The target was a carrier domain-containing protein from Paenibacillus.

Target sequence: MLYLNEQVIEETVKNYVKEFDRTTNLLGVTSVRNIIYILTDLENELGFQINDSFVREIKDLTVEKLIEVIPKHLK

Starting nanobody, numbered sequentially along the chain: EVQLVESGGGLVQPGRSLTLSCAASGFTAVLAIMGWYRQAPGKQRELVAAILAENTYYADSVKGRFTISRDNAKNSIYLQMNSLRPEDTALYYCALYELLGSPSLRGGEQYWGQGTQVTVSS

Predicted complex (target, then binder):
Amino acid sequence: MLYLNEQVIEETVKNYVKEFDRTTNLLGVTSVRNIIYILTDLENELGFQINDSFVREIKDLTVEKLIEVIPKHLK
Amino acid sequence: EVQLVESGGGLVQPGRSLTLSCAASGFTAVLAIMGWYRQAPGKQRELVAAILAENTYYADSVKGRFTISRDNAKNSIYLQMNSLRPEDTALYYCALYELLGSPSLRGGEQYWGQGTQVTVSS
Repeated sequence: MLYLNEQVIEETVKNYVKEFDRTTNLLGVTSVRNIIYILTDLENELGFQINDSFVREIKDLTVEKLIEVIPKHLK
Repeated sequence: EVQLVESGGGLVQPGRSLTLSCAASGFTAVLAIMGWYRQAPGKQRELVAAILAENTYYADSVKGRFTISRDNAKNSIYLQMNSLRPEDTALYYCALYELLGSPSLRGGEQYWGQGTQVTVSS
């Protein structure tokens, strides 16, 4: 269950970014448009909401931080 | 209707500093991805620095020398450029993508300023 969310996050990023690890800053490896697609795909797959609170809590746009923060914003 | 106005470019000697400013207007989203790109003659436009909330990114060629910052009260971002080198010579563009104010996030566009020239030469 918790591990399924991690897998969904990594697989979603893999659709847009070929090489990364969990600490790679996504702003440095893909386009802004792809970042929007990643975030909106995750919003749909995991049922969280992209809002001010979520964006302010993401201090590094990394898979590691997404795994940490998304569970706090589930609907 | 989003407008971006860059300023602060100029001609400076190697090793000196400049601060670029980008003022945004017509921007209604709570948050945006904003950044600085540059294009040197004969080269492709490249991302120099970006900011989303507290998340920042820097290209390897400028890490430790350039700092992006944001002033929400003025709807502005800045690029502090220290230890400038001739290879930093380029037209610097401010860019913005609205995250939460667009009618459709996937249909949003990235907006560009007209650019401000930075020339680093003896």

All structures and outcomes here came from comparing computer predictions of the interface, and none was measured.

## Variant 1: N55I/Y57L

We begin with N55I/Y57L in the binder's CDR2, which reduced predicted binding relative to the starting design, our first baseline. N55 had hydrogen-bonded to target N25 and the backbone of L61, while Y57 had rested against target L27 and G28. The variant could not be placed reliably. An isoleucine side chain cannot make those hydrogen bonds, but either mutation could have been responsible.

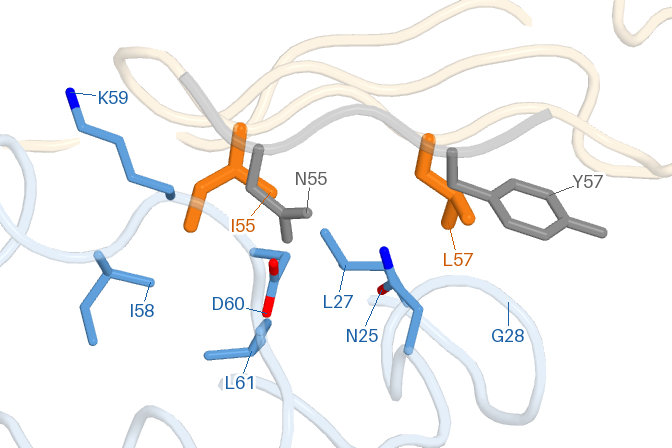
N55I/Y57L near target N25, L27, G28 and L61, with old side chains in gray, new ones in orange and target residues in blue. Only one of the repeated predictions is pictured each time, with dashes for its possible hydrogen bonds; the discussion ignores those that don't recur across predictions.

## Variant 2: V30Y/I33T/T56I/L99V

With V30Y/I33T/T56I/L99V, the modelled interface deteriorated. Binder I33 and L99 had leaned on target V32 and I36, respectively, about a helical turn apart. Smaller side chains may have covered this hydrophobic patch less well, though with four mutations and no dependable pose, that remained a guess.

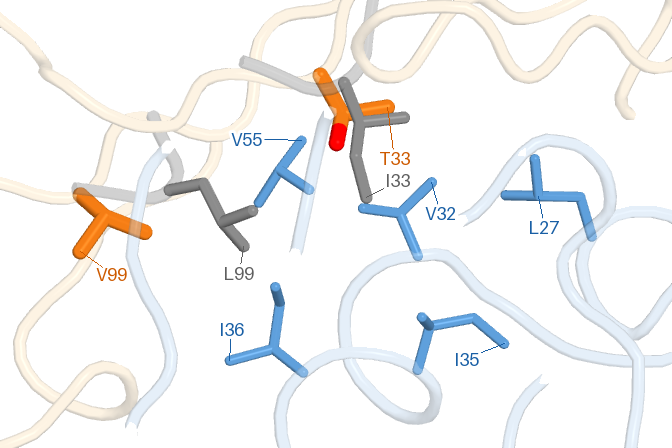
I33T and L99V beside target V32, I35 and I36.

## Variant 3: R106Y

The single CDR3 mutation R106Y was predicted to be harmful. The arginine had lain against target Y37, hydrogen-bonded to T40 and formed a salt bridge with D41. Where the tyrosine settled was uncertain, but its rigid, uncharged ring may have suited that spot poorly.

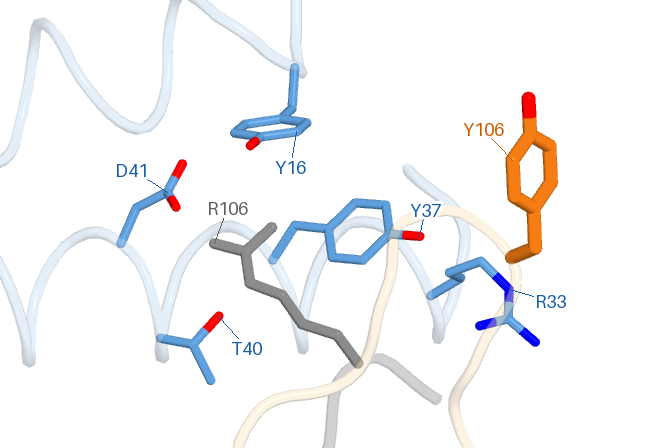
R106Y laid onto the baseline pose, near target Y37, T40 and D41.

## Variant 4: L31Y/L52Y/Y57L/L100Y

Predicted affinity was lower for L31Y/L52Y/Y57L/L100Y. Binder L31 and L52 had both touched target V55, and binder L100 had met target I50 and N51. Three bulkier tyrosines might have crowded these sites, but the ring at binder position 57 was also removed, and no trustworthy pose separated the explanations.

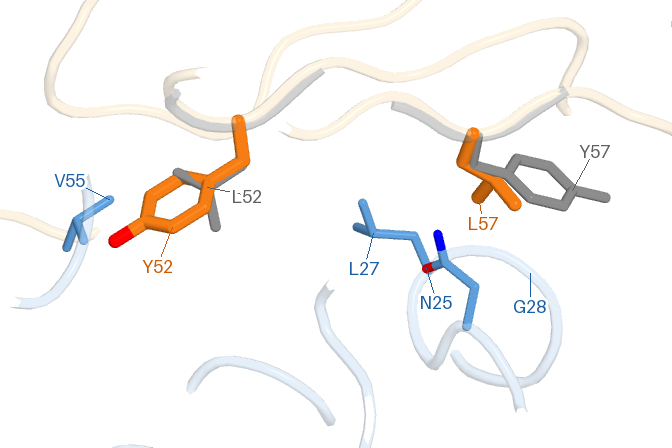
Y57L and L52Y superimposed on the baseline pose, with target L27, G28 and V55.

## Variant 5: L99P

Next came L99P, predicted to be deleterious. The binder's leucine had made a hydrophobic contact with target I36, and the new contacts could not be assigned. Proline reaches less far and restricts the backbone, so it could have cost that contact or distorted CDR3.

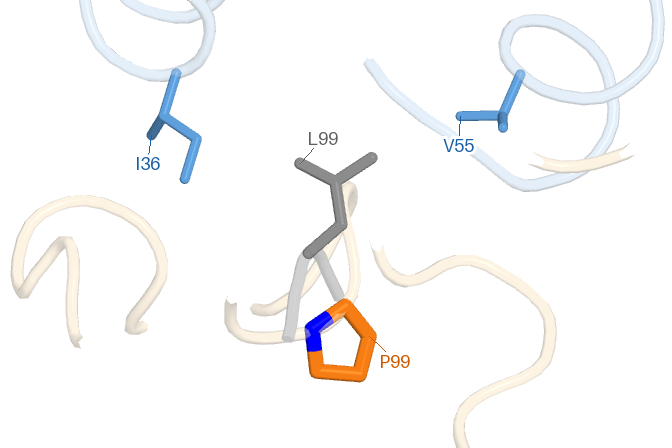
L99P with target I36 and V55.

## Variant 6: I33F

I33F, in CDR1, left predicted binding essentially unchanged. The phenylalanine kept the isoleucine's contact with target V32 and also reached L27. Elsewhere, binder A53 traded target V55 for R56, and binder L105 replaced L100 against target I50. A larger hydrophobic residue seemed tolerable here, but the starting design remained the baseline.

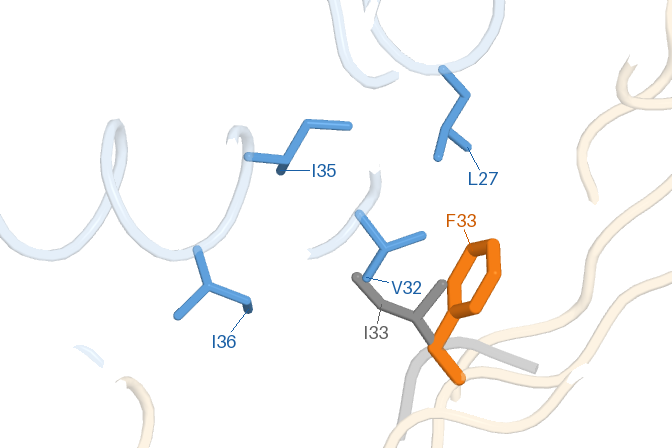
I33F among target L27, V32, I35 and I36.

## Variant 7: L52H/Y57D/L100I/Q110L

The modelled interface deteriorated sharply with L52H/Y57D/L100I/Q110L. Binder L52 had touched target V55, and binder Y57 had covered target L27 and G28. Putting polar or charged groups against these nonpolar surfaces was a plausible cost, although the variant's placement was unresolved and no mutation was isolated.

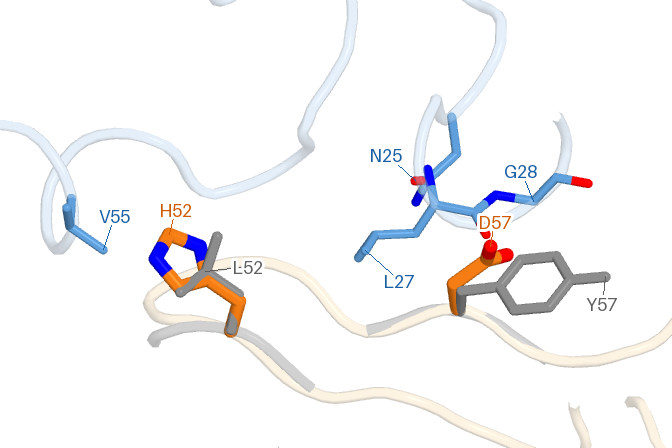
Y57D and L52H overlaid on the baseline pose, near target L27, G28 and V55.

## Variant 8: L52K/Y57R/R106S/G108N

L52K/Y57R/R106S/G108N gave much lower predicted affinity. The same two CDR2 positions now carried positive charges, while serine at 106 could not preserve the salt bridge to target D41. Binder G108, whose backbone had bonded to target R33, also acquired a polar side chain. No reliable pose emerged to show which mattered most.

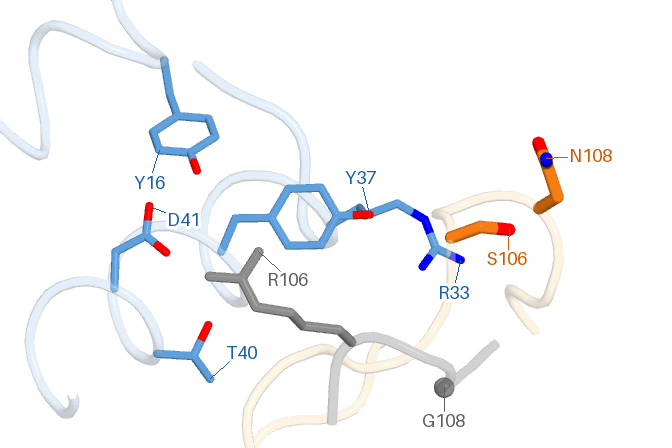
R106S and G108N laid onto the baseline pose, beside target R33, Y37, T40 and D41.

## Variant 9: N55E

On its own, N55E reduced predicted binding. The binder's asparagine had fitted against target K59, D60 and L61 while bonding to N25. The new arrangement was uncertain, but glutamate may have been too long for the site, or repelled by target D60.

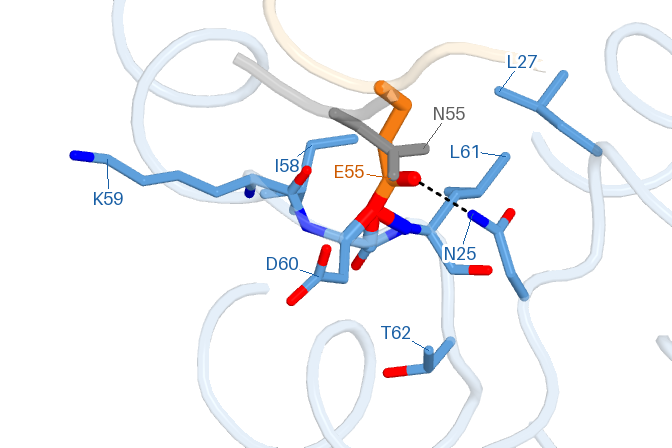
N55E near target N25, K59, D60 and L61.

## Variant 10: E54Q/Y57R/R106L/E109D

The combination E54Q/Y57R/R106L/E109D was predicted to be harmful. It removed a negative charge beside target K59, replaced the ring on target L27 and gave up the arginine paired with target D41. Binder E109 had made no consistent contact. Without a credible pose, the cause stayed open, and the starting design was still the baseline.

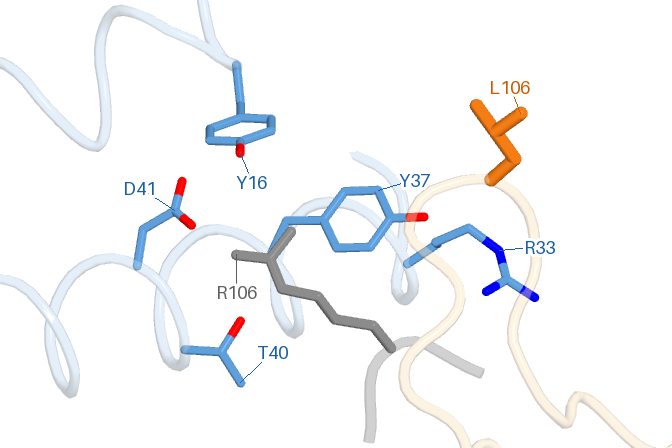
R106L superimposed on the baseline pose, with target Y37, T40 and D41.

## Variant 11: G101R/G108V

Replacing two CDR3 glycines, G101R/G108V, improved the modelled interface. Position 101, previously without a steady partner, now formed a salt bridge with target E43. V108 kept the backbone hydrogen bond to target R33 and added packing against R33, I36 and Y37. Either mutation could have helped, since each supplied a side chain matching the surface opposite.

Other contacts shifted too: binder L31 gained target I36 and L39, while binder L100 left target I50 and N51. This variant became the baseline.

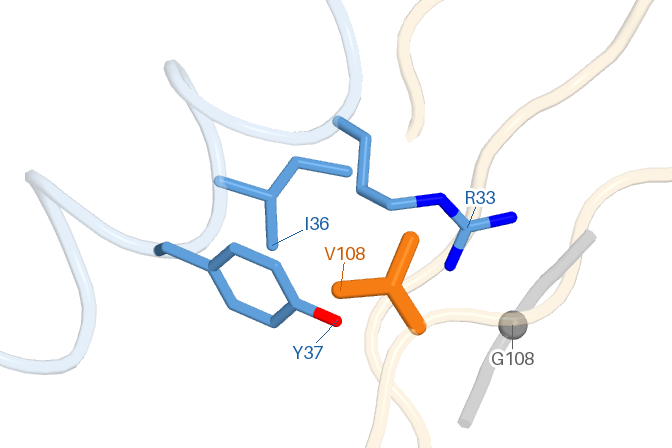
G108V beside target R33, I36 and Y37.

## Variant 12: A32Y

A32Y, in CDR1, was predicted to be beneficial and was carried forward. Neither the alanine nor the tyrosine made steady contact with the target, so the contacts did not explain the gain. An effect on the binder's own loop shape was one possibility.

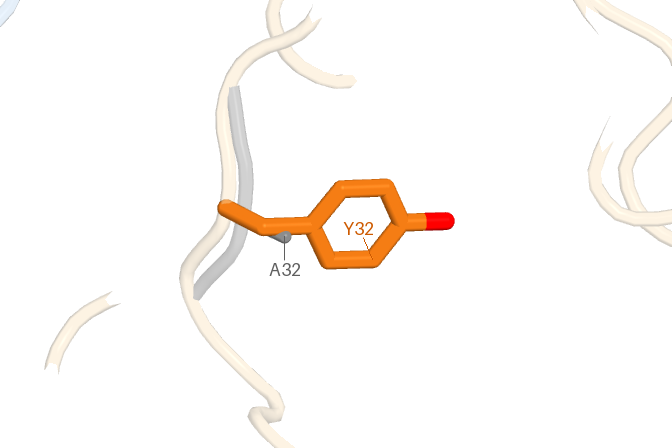
A32Y, with no target residue near enough to be drawn.

## Variant 13: N55A

With N55A, predicted affinity was much higher, giving us a new baseline. The asparagine had by now been touching target L27, D60 and L61 and hydrogen-bonding to N25. Alanine retained only D60, and binder R106 also lost its salt bridge with target D41.

Those losses did not explain the result. Taken with N55E, it suggested that a small side chain let CDR2 sit more comfortably against the target's loop. A hydrogen bond does not always repay the cost of fitting a polar group into an interface.

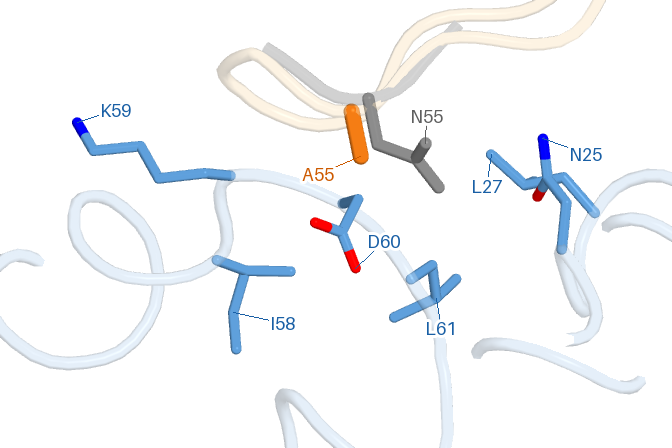
N55A near target N25, L27, D60 and L61.

## Variant 14: A53N/R106V/G107S/Q110E

Predicted binding improved with A53N/R106V/G107S/Q110E. Where alanine had simply touched target V55, N53 hydrogen-bonded to the backbone of target V55, R56 and I58, a role suited to an amide that both donates and accepts. Its binder neighbours L52 and E54 also engaged target I58.

In CDR3, V106 met target T40, replacing an arginine that no longer had a steady partner. E110 turned a hydrogen bond with target R33 into a salt bridge, and S107 made no lasting contact. All four mutations entered the baseline, with their separate contributions unknown.

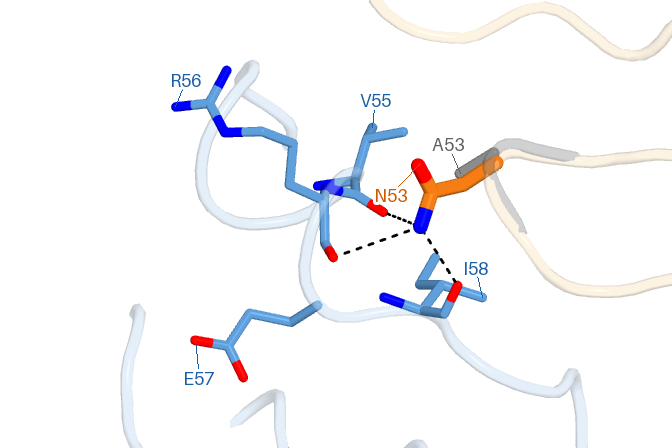
A53N alongside target V55, R56, E57 and I58.

## Variant 15: I33V/A50F/E98W/R101K

I33V/A50F/E98W/R101K was predicted to be deleterious and was dropped. The shorter V33 kept target V32 and I36 but lost I35, while F50 made fuller contact with target V32. W98 only grazed target I36, as the glutamate had, and K101 preserved the salt bridge to target E43. Thinner packing at binder position 33 or crowding at 50 might have been the cost.

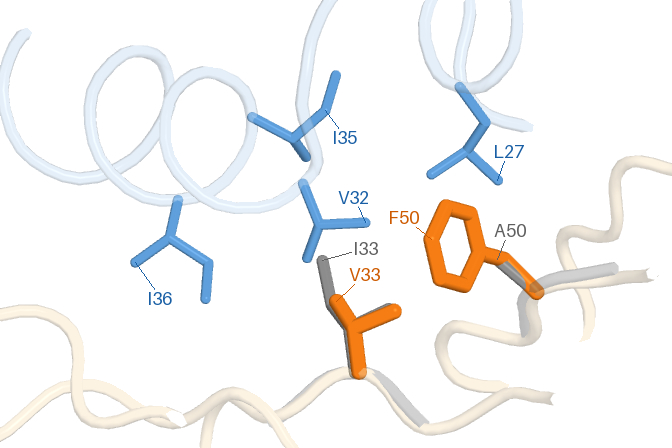
I33V and A50F among target L27, V32, I35 and I36.

## Variant 16: L52E/E54D/Y97W/E98R

For L52E/E54D/Y97W/E98R, predicted affinity was lower, so the baseline stood. Binder position 52 left target I58 and brought a charge against the hydrophobic L61. D54 kept the salt bridge with target K59 but lost the backbone bond to I58, and binder N53 lost its bond to target V55. Contacts at 97 and 98 were unchanged, which pointed tentatively to a disturbed CDR2.

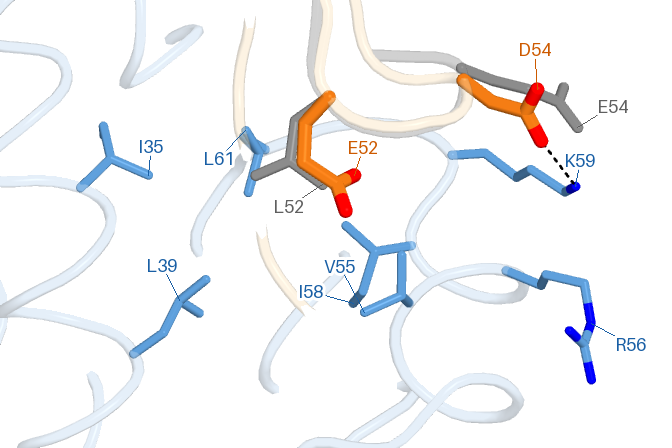
E54D and L52E near target V55, I58, K59 and L61.

## Variant 17: V30I/A50W

The pair V30I/A50W reduced predicted binding and was not kept. I30 touched target N51 and D52 just as valine had, and W50 pressed on target V32, which alanine had only brushed. No lost contact explained the result. Both variants with a large ring at binder position 50 fared worse, hinting at limited room, though neither tested it alone.

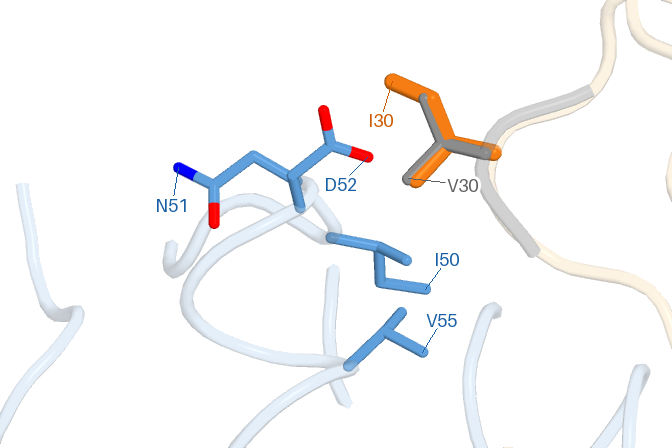
V30I beside target I50, N51, D52 and V55.

## Variant 18: I33W/A55Q/T56N/L99T

With I33W/A55Q/T56N/L99T, the modelled interface deteriorated greatly, and the baseline was retained. The binder shifted on the target, with W33 reaching target L61 and Q55 bonding to the backbone of target V55 and R56. Meanwhile, binder position 56 lost its backbone bond to target N25, position 99 lost target T40, and V30 left target N51 and D52. Added bulk at 33 and 55 may have displaced the binder, outweighing the new contacts.

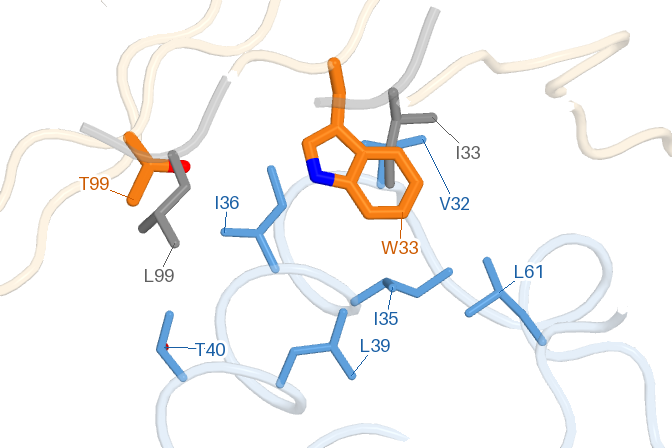
I33W and L99T with target V32, I35, I36, T40 and L61.

## The design and the target's preferences

The best design overall was variant 14, with predicted binding greatly improved over the start. It carried A32Y/A53N/N55A/G101R/R106V/G107S/G108V/Q110E.

Final sequence: EVQLVESGGGLVQPGRSLTLSCAASGFTAVLYIMGWYRQAPGKQRELVAAILNEATYYADSVKGRFTISRDNAKNSIYLQMNSLRPEDTALYYCALYELLRSPSLVSVEEYWGQGTQVTVSS

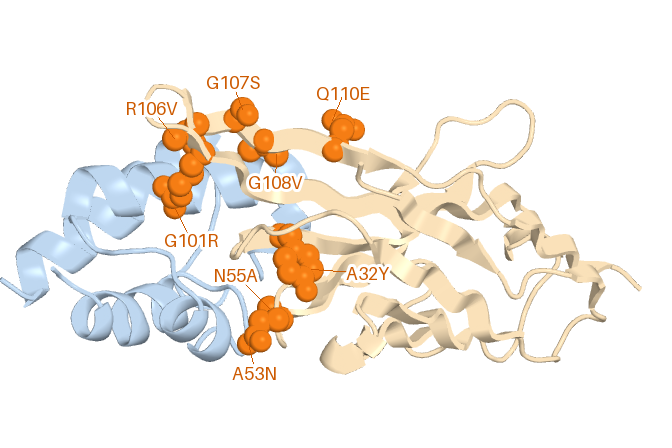
The whole final complex, with the target in pale blue, the binder in pale orange and side chains that differ from the start as orange spheres.

So what did this target want? The predictions favored hydrophobic cover for its helical surface from V32 to T40, supplied by binder L31, I33, Y97, L99, V106 and V108. Around that patch, the favored design paired opposite charges: binder R101 with target E43, E110 with target R33, and E54 with target K59. Tyrosine at binder position 32 was also preferred, apparently for indirect reasons.

In CDR2, the clearest predicted preference was for a small alanine at 55, against target D60 and L61. Alongside it, binder N53 and E54 hydrogen-bonded to the target's backbone, the backbone of T56 bonded to target N25, and L52 and Y57 covered target I58 and L27, respectively.

The predictions disfavored glutamate at binder position 55, proline at 99 and tyrosine at 106, each tested alone. Less certainly, because the mutations came in groups, they argued against charges at 52 or 57, smaller residues at 33 and large aromatic rings at 50.